# A two-helix minibinder against a rice GRF-type domain

The starting design is a 66-residue minibinder, an N-terminal loop followed by two helices, set against a GRF-type domain-containing protein from Oryza.

Target sequence: MGSSRSEGSSSSSARQPYGSPIPYRVGPFEYEPAVLCRCELKAARWISWSVDNPGRRYFKCRNARKGGCDFYAWHDGPTSSFLREVLNDLTRCCHSLRREKADAVKEVEELRVKSEEQCREFASVGRELA

Starting binder: QGPGGDDFDTAMQYLWLDLMDEVEEEDEADEAAGLSPEERARRRAERLAEMEATQEKAYDAFVLAQ

The predicted pose of the binder on its target:
Amino acid sequence: MGSSRSEGSSSSSARQPYGSPIPYRVGPFEYEPAVLCRCELKAARWISWSVDNPGRRYFKCRNARKGGCDFYAWHDGPTSSFLREVLNDLTRCCHSLRREKADAVKEVEELRVKSEEQCREFASVGRELA
Amino acid sequence: QGPGGDDFDTAMQYLWLDLMDEVEEEDEADEAAGLSPEERARRRAERLAEMEATQEKAYDAFVLAQ
């Protein structure tokens, strides 16, 4: 893959919060035209993954938890109930698979540590028998 | 209706904002210290990788707690 690889491969942390079921095409501030909150700053654009509004983009003040304002506004209109069900099911599946991966990674690390302990114990026994 | 995210979505969004602010502050400090563009880019890439790892750990903690 050449240097023209998509943003998802080289800048994922800079573009989106970890855990979104799908990648952001552009980061929370990488959209135009700017939508301003009541603080007159460019609002962050997020993708909701709530049960009621999965996949629906919205704007919120970038400083909401740091004394900013309570501005929010939907970018996308309401989604049909069928599409909400589909998106919620896929999101649940995505989180389940990420949990399985996290469990597997943890188990591999635990086995690696145990293997190192057994190797040290075996080496110790070998020295005593020499 | 309120914001479109749930508590988990909101927590991850705020974590991302905080971590990106730190990355930008440190990159500005490196520029002020006179580091070359190449060294700034290298350090920024390392910080972004650490940021992703921090977010992944937070996500895993939340998912495993469920």

The binder's loop hydrogen-bonds to target Ser48 and Ser50. Helix 1 lies across target Trp46 and pairs acidic side chains with target Arg65 and Lys66, while helix 2 meets target Tyr18, His95, Arg98 and Arg99.

None of these binders was made or tested, so structures and outcomes alike are predictions. Each mutant is built on, and compared with, the best binder so far, called the incumbent.

## The faces of the two helices

What does Tyr59Glu do in helix 2? Predicted binding is weaker. The tyrosine rests against target Tyr18, Gly19, His95 and Arg98 and hydrogen-bonds to His95. Glutamate keeps only Tyr18, bonding to its backbone, and the pose shifts. In this setting, the ring seems to help bridge two parts of the target.

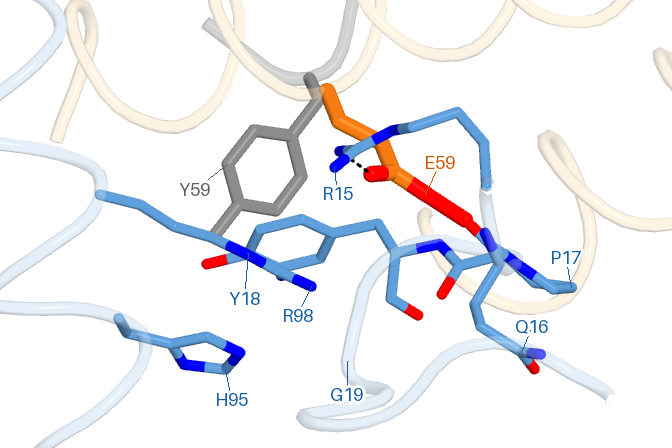
Tyr59Glu near target Tyr18, His95 and Arg98, with the old side chain gray, the new one orange and target residues blue. Only one of the repeated predictions is pictured each time, with dashes for its possible hydrogen bonds; the text follows the consensus of the predictions, so the two can differ.

How do Gln1Asn, Trp16His, Leu48Glu and Tyr59Gln fare together? They come out far behind in the prediction, with no reliable placement. Removing two well-connected rings, binder Trp16 and Tyr59, is a plausible cause, though neither is isolated here.

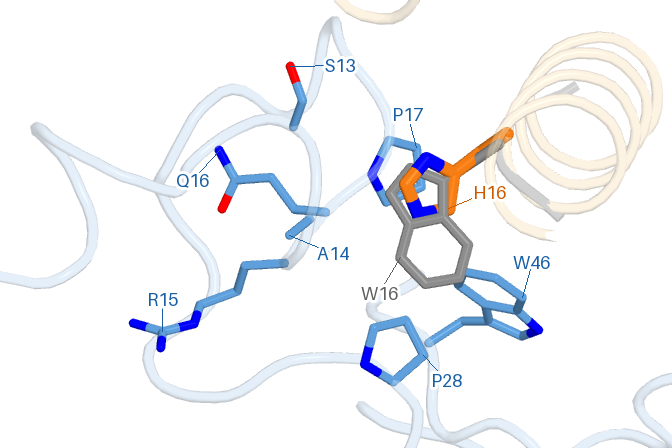
Trp16His laid onto the earlier pose, near target Pro17, Pro28 and Trp46.

What follows from Glu52Phe? Predicted affinity decreases. The glutamate has no steady partner, whereas phenylalanine reaches target Arg25. The binder shifts, however, and its Asp9 loses a hydrogen bond to the backbone of target Trp49, so the new contact may cost more than it brings.

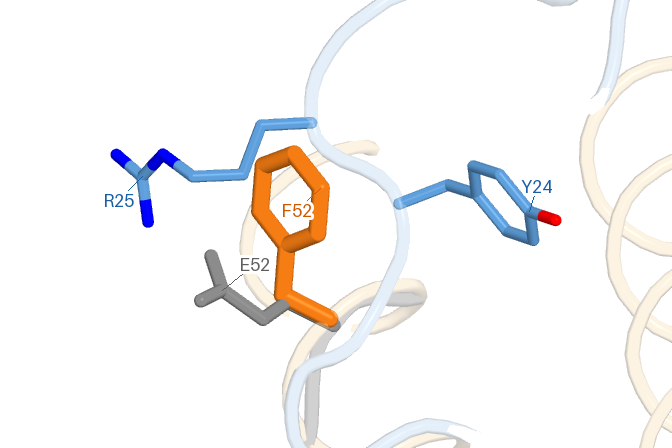
Glu52Phe beside target Tyr24 and Arg25, with the old binder laid onto the new pose.

How does helix 1 respond to Gln13Arg? The mutant is far inferior by the score and cannot be placed with confidence. Glutamine lies against target Trp46 and hydrogen-bonds to target Tyr58; a long, charged arginine probably fits poorly there.

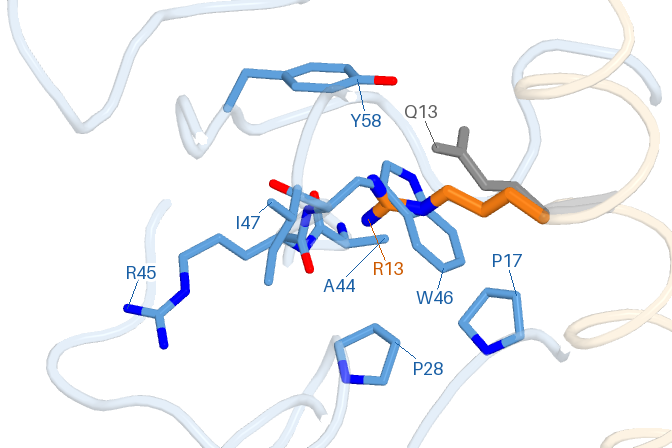
Gln13Arg laid onto the earlier pose, near target Trp46 and Tyr58.

What about Gln13Val, Tyr14Glu, Tyr59Gln and Leu64Lys? Predicted binding is much weaker, and no dependable pose emerges. The mutations alter the partners of target Trp46, Arg65 and His95 at once, so none can be singled out.

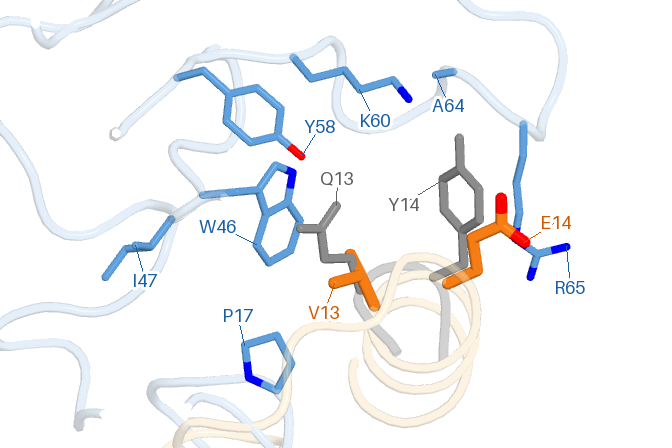
Gln13Val and Tyr14Glu laid onto the earlier pose, near target Trp46, Tyr58 and Arg65.

Where does Tyr14Asn land? It comes out ahead in the prediction and becomes the incumbent. Both side chains touch target Arg65, so the local contacts explain little. Elsewhere, binder Asp6 now meets target Ser50 and binder Asp9 bonds to that serine's backbone, suggesting that the helix settles more comfortably.

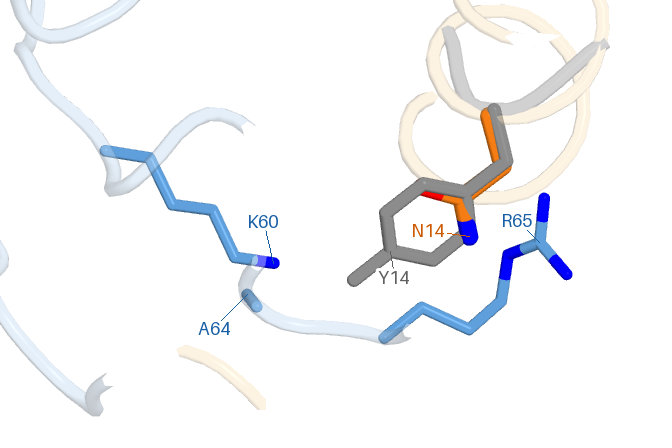
Tyr14Asn beside target Lys60, Ala64 and Arg65.

What happens with Pro3Ile, Gln13Tyr, Leu17Gln and Gln55Tyr? Predicted affinity decreases sharply, leaving the pose uncertain. The replaced residues contact target Asn53, Trp46 and Tyr18, among others, so the trouble could lie in the loop or either helix.

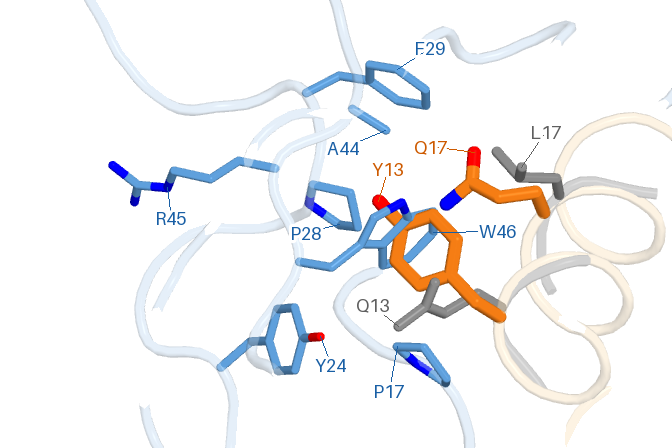
Gln13Tyr and Leu17Gln laid onto the earlier pose, near target Phe29 and Trp46.

What does Leu17Glu do alone? It falls far behind in the prediction. Leucine nestles against target Phe29 and Trp46; glutamate leaves Phe29 and touches target Trp46 and Arg65 in a different pose. It forms no salt bridge, so its charge may go uncompensated beside the aromatic patch.

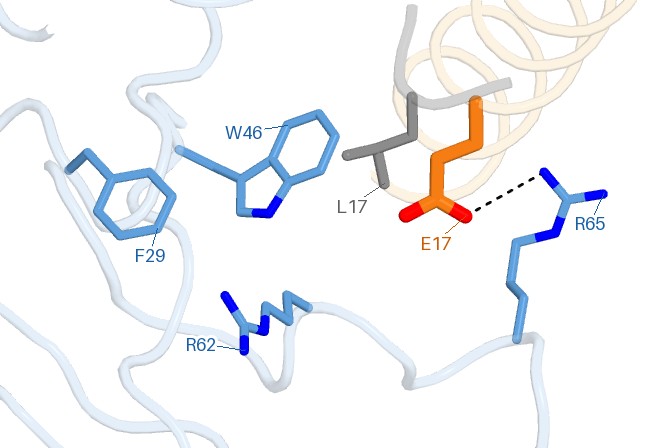
Leu17Glu among target Phe29, Trp46, Arg62 and Arg65.

How does Glu52Leu compare? Predicted binding is much weaker. In this incumbent the glutamate touches target Ser13 and Tyr18, while leucine finds no lasting partner. The binder moves, and its loop loses contacts with target Ser48 and Ser50. As with phenylalanine, a hydrophobic residue here appears to disturb distant contacts.

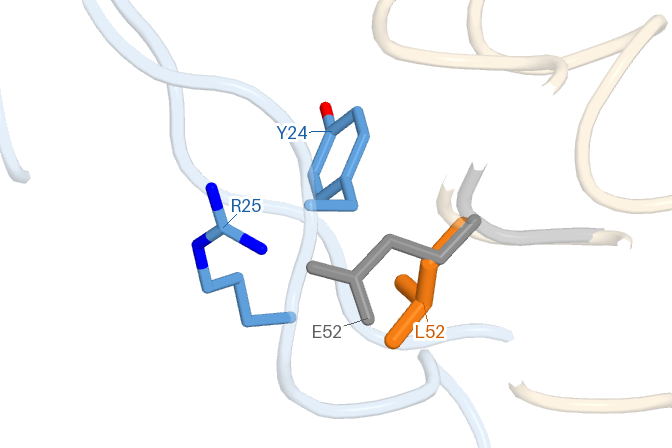
Glu52Leu near target Tyr24 and Arg25, with the old binder laid onto the new pose.

## The aspartates and tryptophan of helix 1

What comes of Asp6Leu, Asp9Leu, Asp21Leu and Gln66Arg? The result is far inferior by the score, with no trustworthy pose. Leucine side chains cannot reproduce binder Asp9's hydrogen bonds to the backbone of target Trp49 and Ser50, or binder Asp21's salt bridges with target Arg62 and Lys66, which probably contributes.

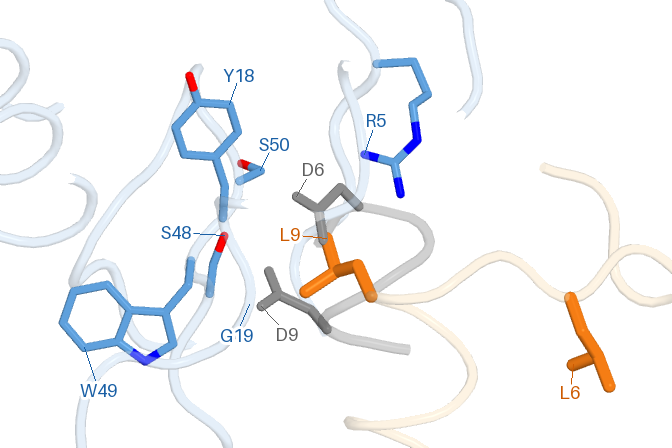
Asp9Leu and Asp6Leu near target Ser48, Trp49 and Ser50.

And Asp9Ala, Asn14Ser, Glu52Arg and Val63Ala? Predicted affinity decreases steeply, and the placement is unresolved. Binder Asp9 again loses its carboxylate, making it a suspect, but all four replaced residues touch the target.

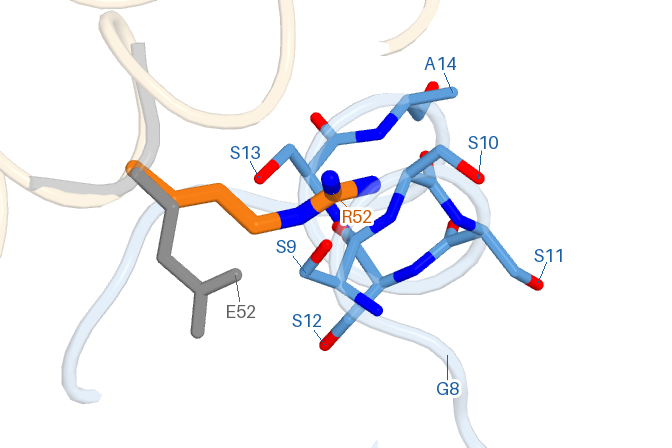
Glu52Arg laid onto the earlier pose, beside the target stretch from Gly8 to Ala14.

How do Trp16His, Glu24Asp, Lys57Glu and Leu64Ala perform? They come out behind in the prediction. Tryptophan spans target Gln16, Pro17, Pro28, Phe29 and Trp46, whereas the smaller histidine keeps only Pro28 and Trp46. That shrinkage may matter most, although binder position 64 also lets go of target Arg99.

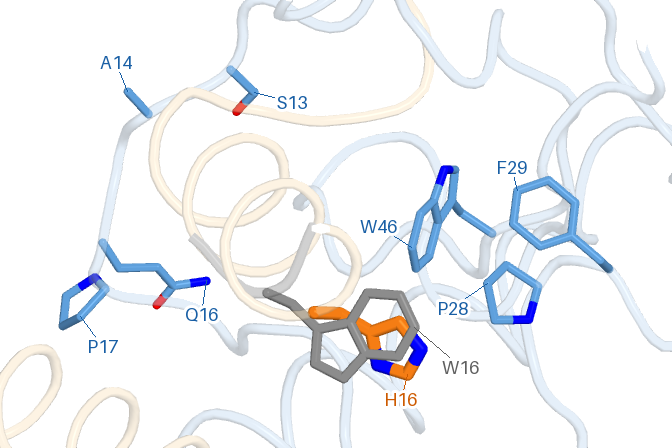
Trp16His among target Pro17, Pro28, Phe29 and Trp46.

What if Trp16His comes with Gly5Ile, Asp7Glu and Glu52Asp? Predicted binding is much weaker. Histidine now sits by target Arg15 and Pro17, without the tryptophan's hold on target Pro28 and Trp46. Binder Ile5 reaches target Trp74 and binder Asp52 pairs with target Arg15, apparently without making up the loss.

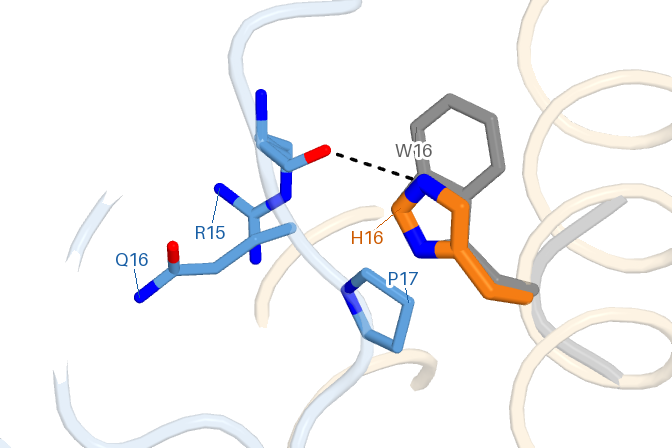
Trp16His near target Arg15, Gln16 and Pro17, with the old binder laid onto the new pose.

What is the effect of Asp18Glu? Predicted affinity decreases greatly. Aspartate forms salt bridges with target Arg65 and Lys66, but glutamate only grazes Arg65 in a shifted pose. The charge is unchanged, so the extra methylene probably spoils the geometry.

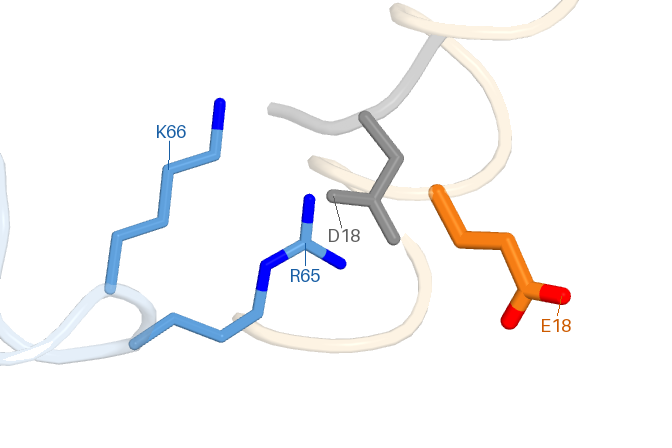
Asp18Glu beside target Arg65 and Lys66.

## The N-terminal loop and both helices

How do Gly2Val, Gly5Val, Asp6Ser and Tyr59Glu fare? This mutant is superior by the score, and all four mutations enter the incumbent. Where the glycines offer little, binder Val2 lies against target Tyr58, Lys60 and Tyr72, and binder Val5 against target Tyr58 and Trp74. Binder Glu59 now forms a salt bridge with target Arg98. Since Tyr59Glu alone fell behind, the added hydrophobic contact in the loop plausibly helps, though it is not isolated.

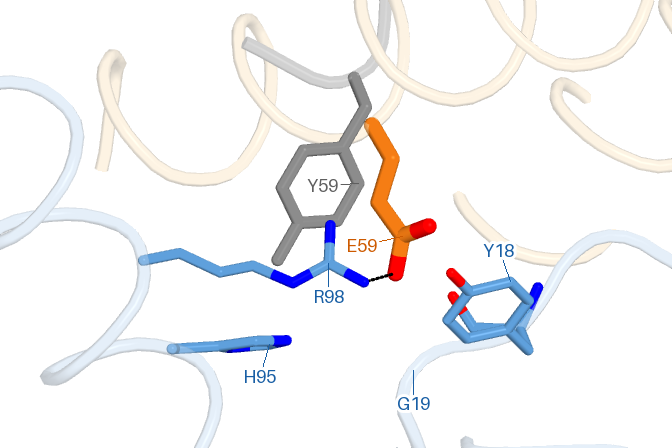
Tyr59Glu near target Tyr18, Gly19, His95 and Arg98.

What do Val2Ala, Val5Phe, Asn14Tyr and Glu52Ala bring? They come out far behind in the prediction. Binder Ala2 merely brushes target Tyr72, and binder Phe5 trades target Trp74 for Lys60. Valine may be the better size at both sites, but the group also undoes the favorable Tyr14Asn.

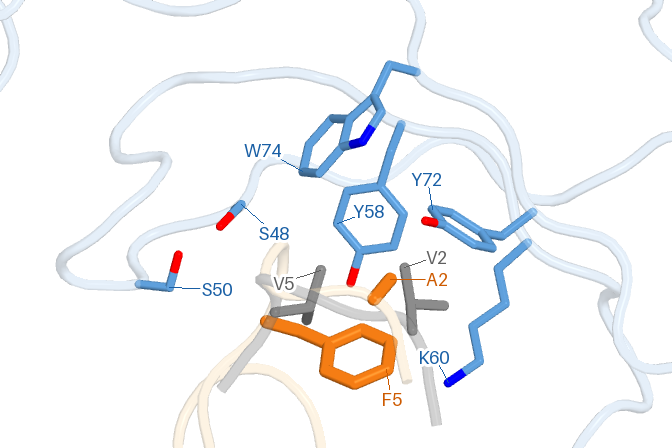
Val5Phe and Val2Ala near target Tyr58, Lys60, Tyr72 and Trp74.

Where does Arg44Asn leave the design? Predicted binding is about the same, and the incumbent stays. Arginine only skims target Glu7 and asparagine has no steady partner, consistent with a peripheral position.

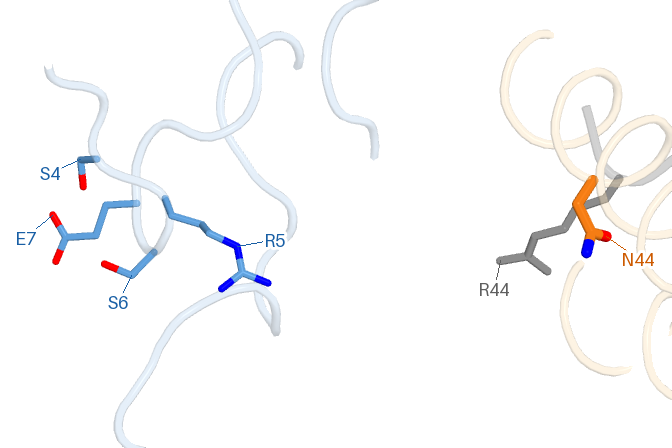
Arg44Asn near the target stretch from Ser4 to Glu7.

What happens with Gln13Val, Leu17Glu, Lys57Glu and Leu64Val? Predicted affinity increases, and all four are kept. Binder Val13 stays on target Trp46 but gives up the hydrogen bond to target Tyr58. Binder Glu17 leaves the aromatic patch and forms the salt bridge with target Arg65 that it lacked as a lone mutation. Binder Val64 retains target Arg99, while position 57 still has no steady contact. The pose shifts, bringing binder Phe8, Asp9 and Met12 onto target Pro21. Gln13Val and Leu17Glu both appeared in losing mutants, so their value seems to depend on context.

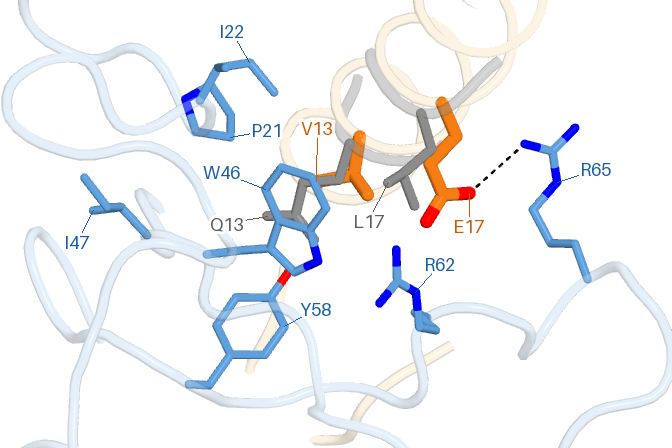
Leu17Glu and Gln13Val near target Pro21, Trp46, Tyr58 and Arg65.

## The whole interface

That mutant is the best design overall, far ahead of the start in the prediction and with a confidently modelled interface. It carries Gly2Val, Gly5Val, Asp6Ser, Gln13Val, Tyr14Asn, Leu17Glu, Lys57Glu, Tyr59Glu and Leu64Val.

Final binder: QVPGVSDFDTAMVNLWEDLMDEVEEEDEADEAAGLSPEERARRRAERLAEMEATQEEAEDAFVVAQ

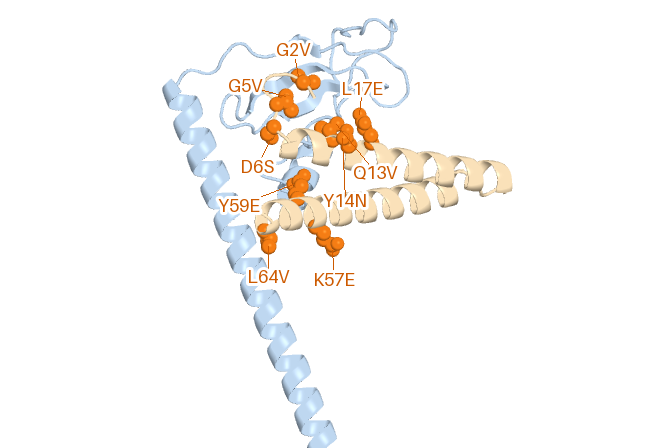
The final complex, with the target pale blue, the binder pale orange and side chains that differ from the start as orange spheres.

The predictions favor compact hydrophobic residues at binder positions 2 and 5, against target Tyr58, Tyr72 and Trp74. In helix 1 they favor Asp9 bonding to target Ser48, Trp49 and Ser50, with Val13 and the broad ring of Trp16 covering target Trp46. Polar and acidic residues suit the target's basic patches: binder Asn14, Glu17 and Asp18 at target Arg65, binder Asp21 at target Lys66, and binder Glu59 and Asp60 at target Arg98.

In the binder, the predictions disfavor arginine at 13, glutamate at 18 and leucine or phenylalanine at 52, along with combinations that shrink Trp16 or remove Asp9. Glutamate at 17 or 59 is favored only alongside other mutations, in poses where it pairs with a target arginine.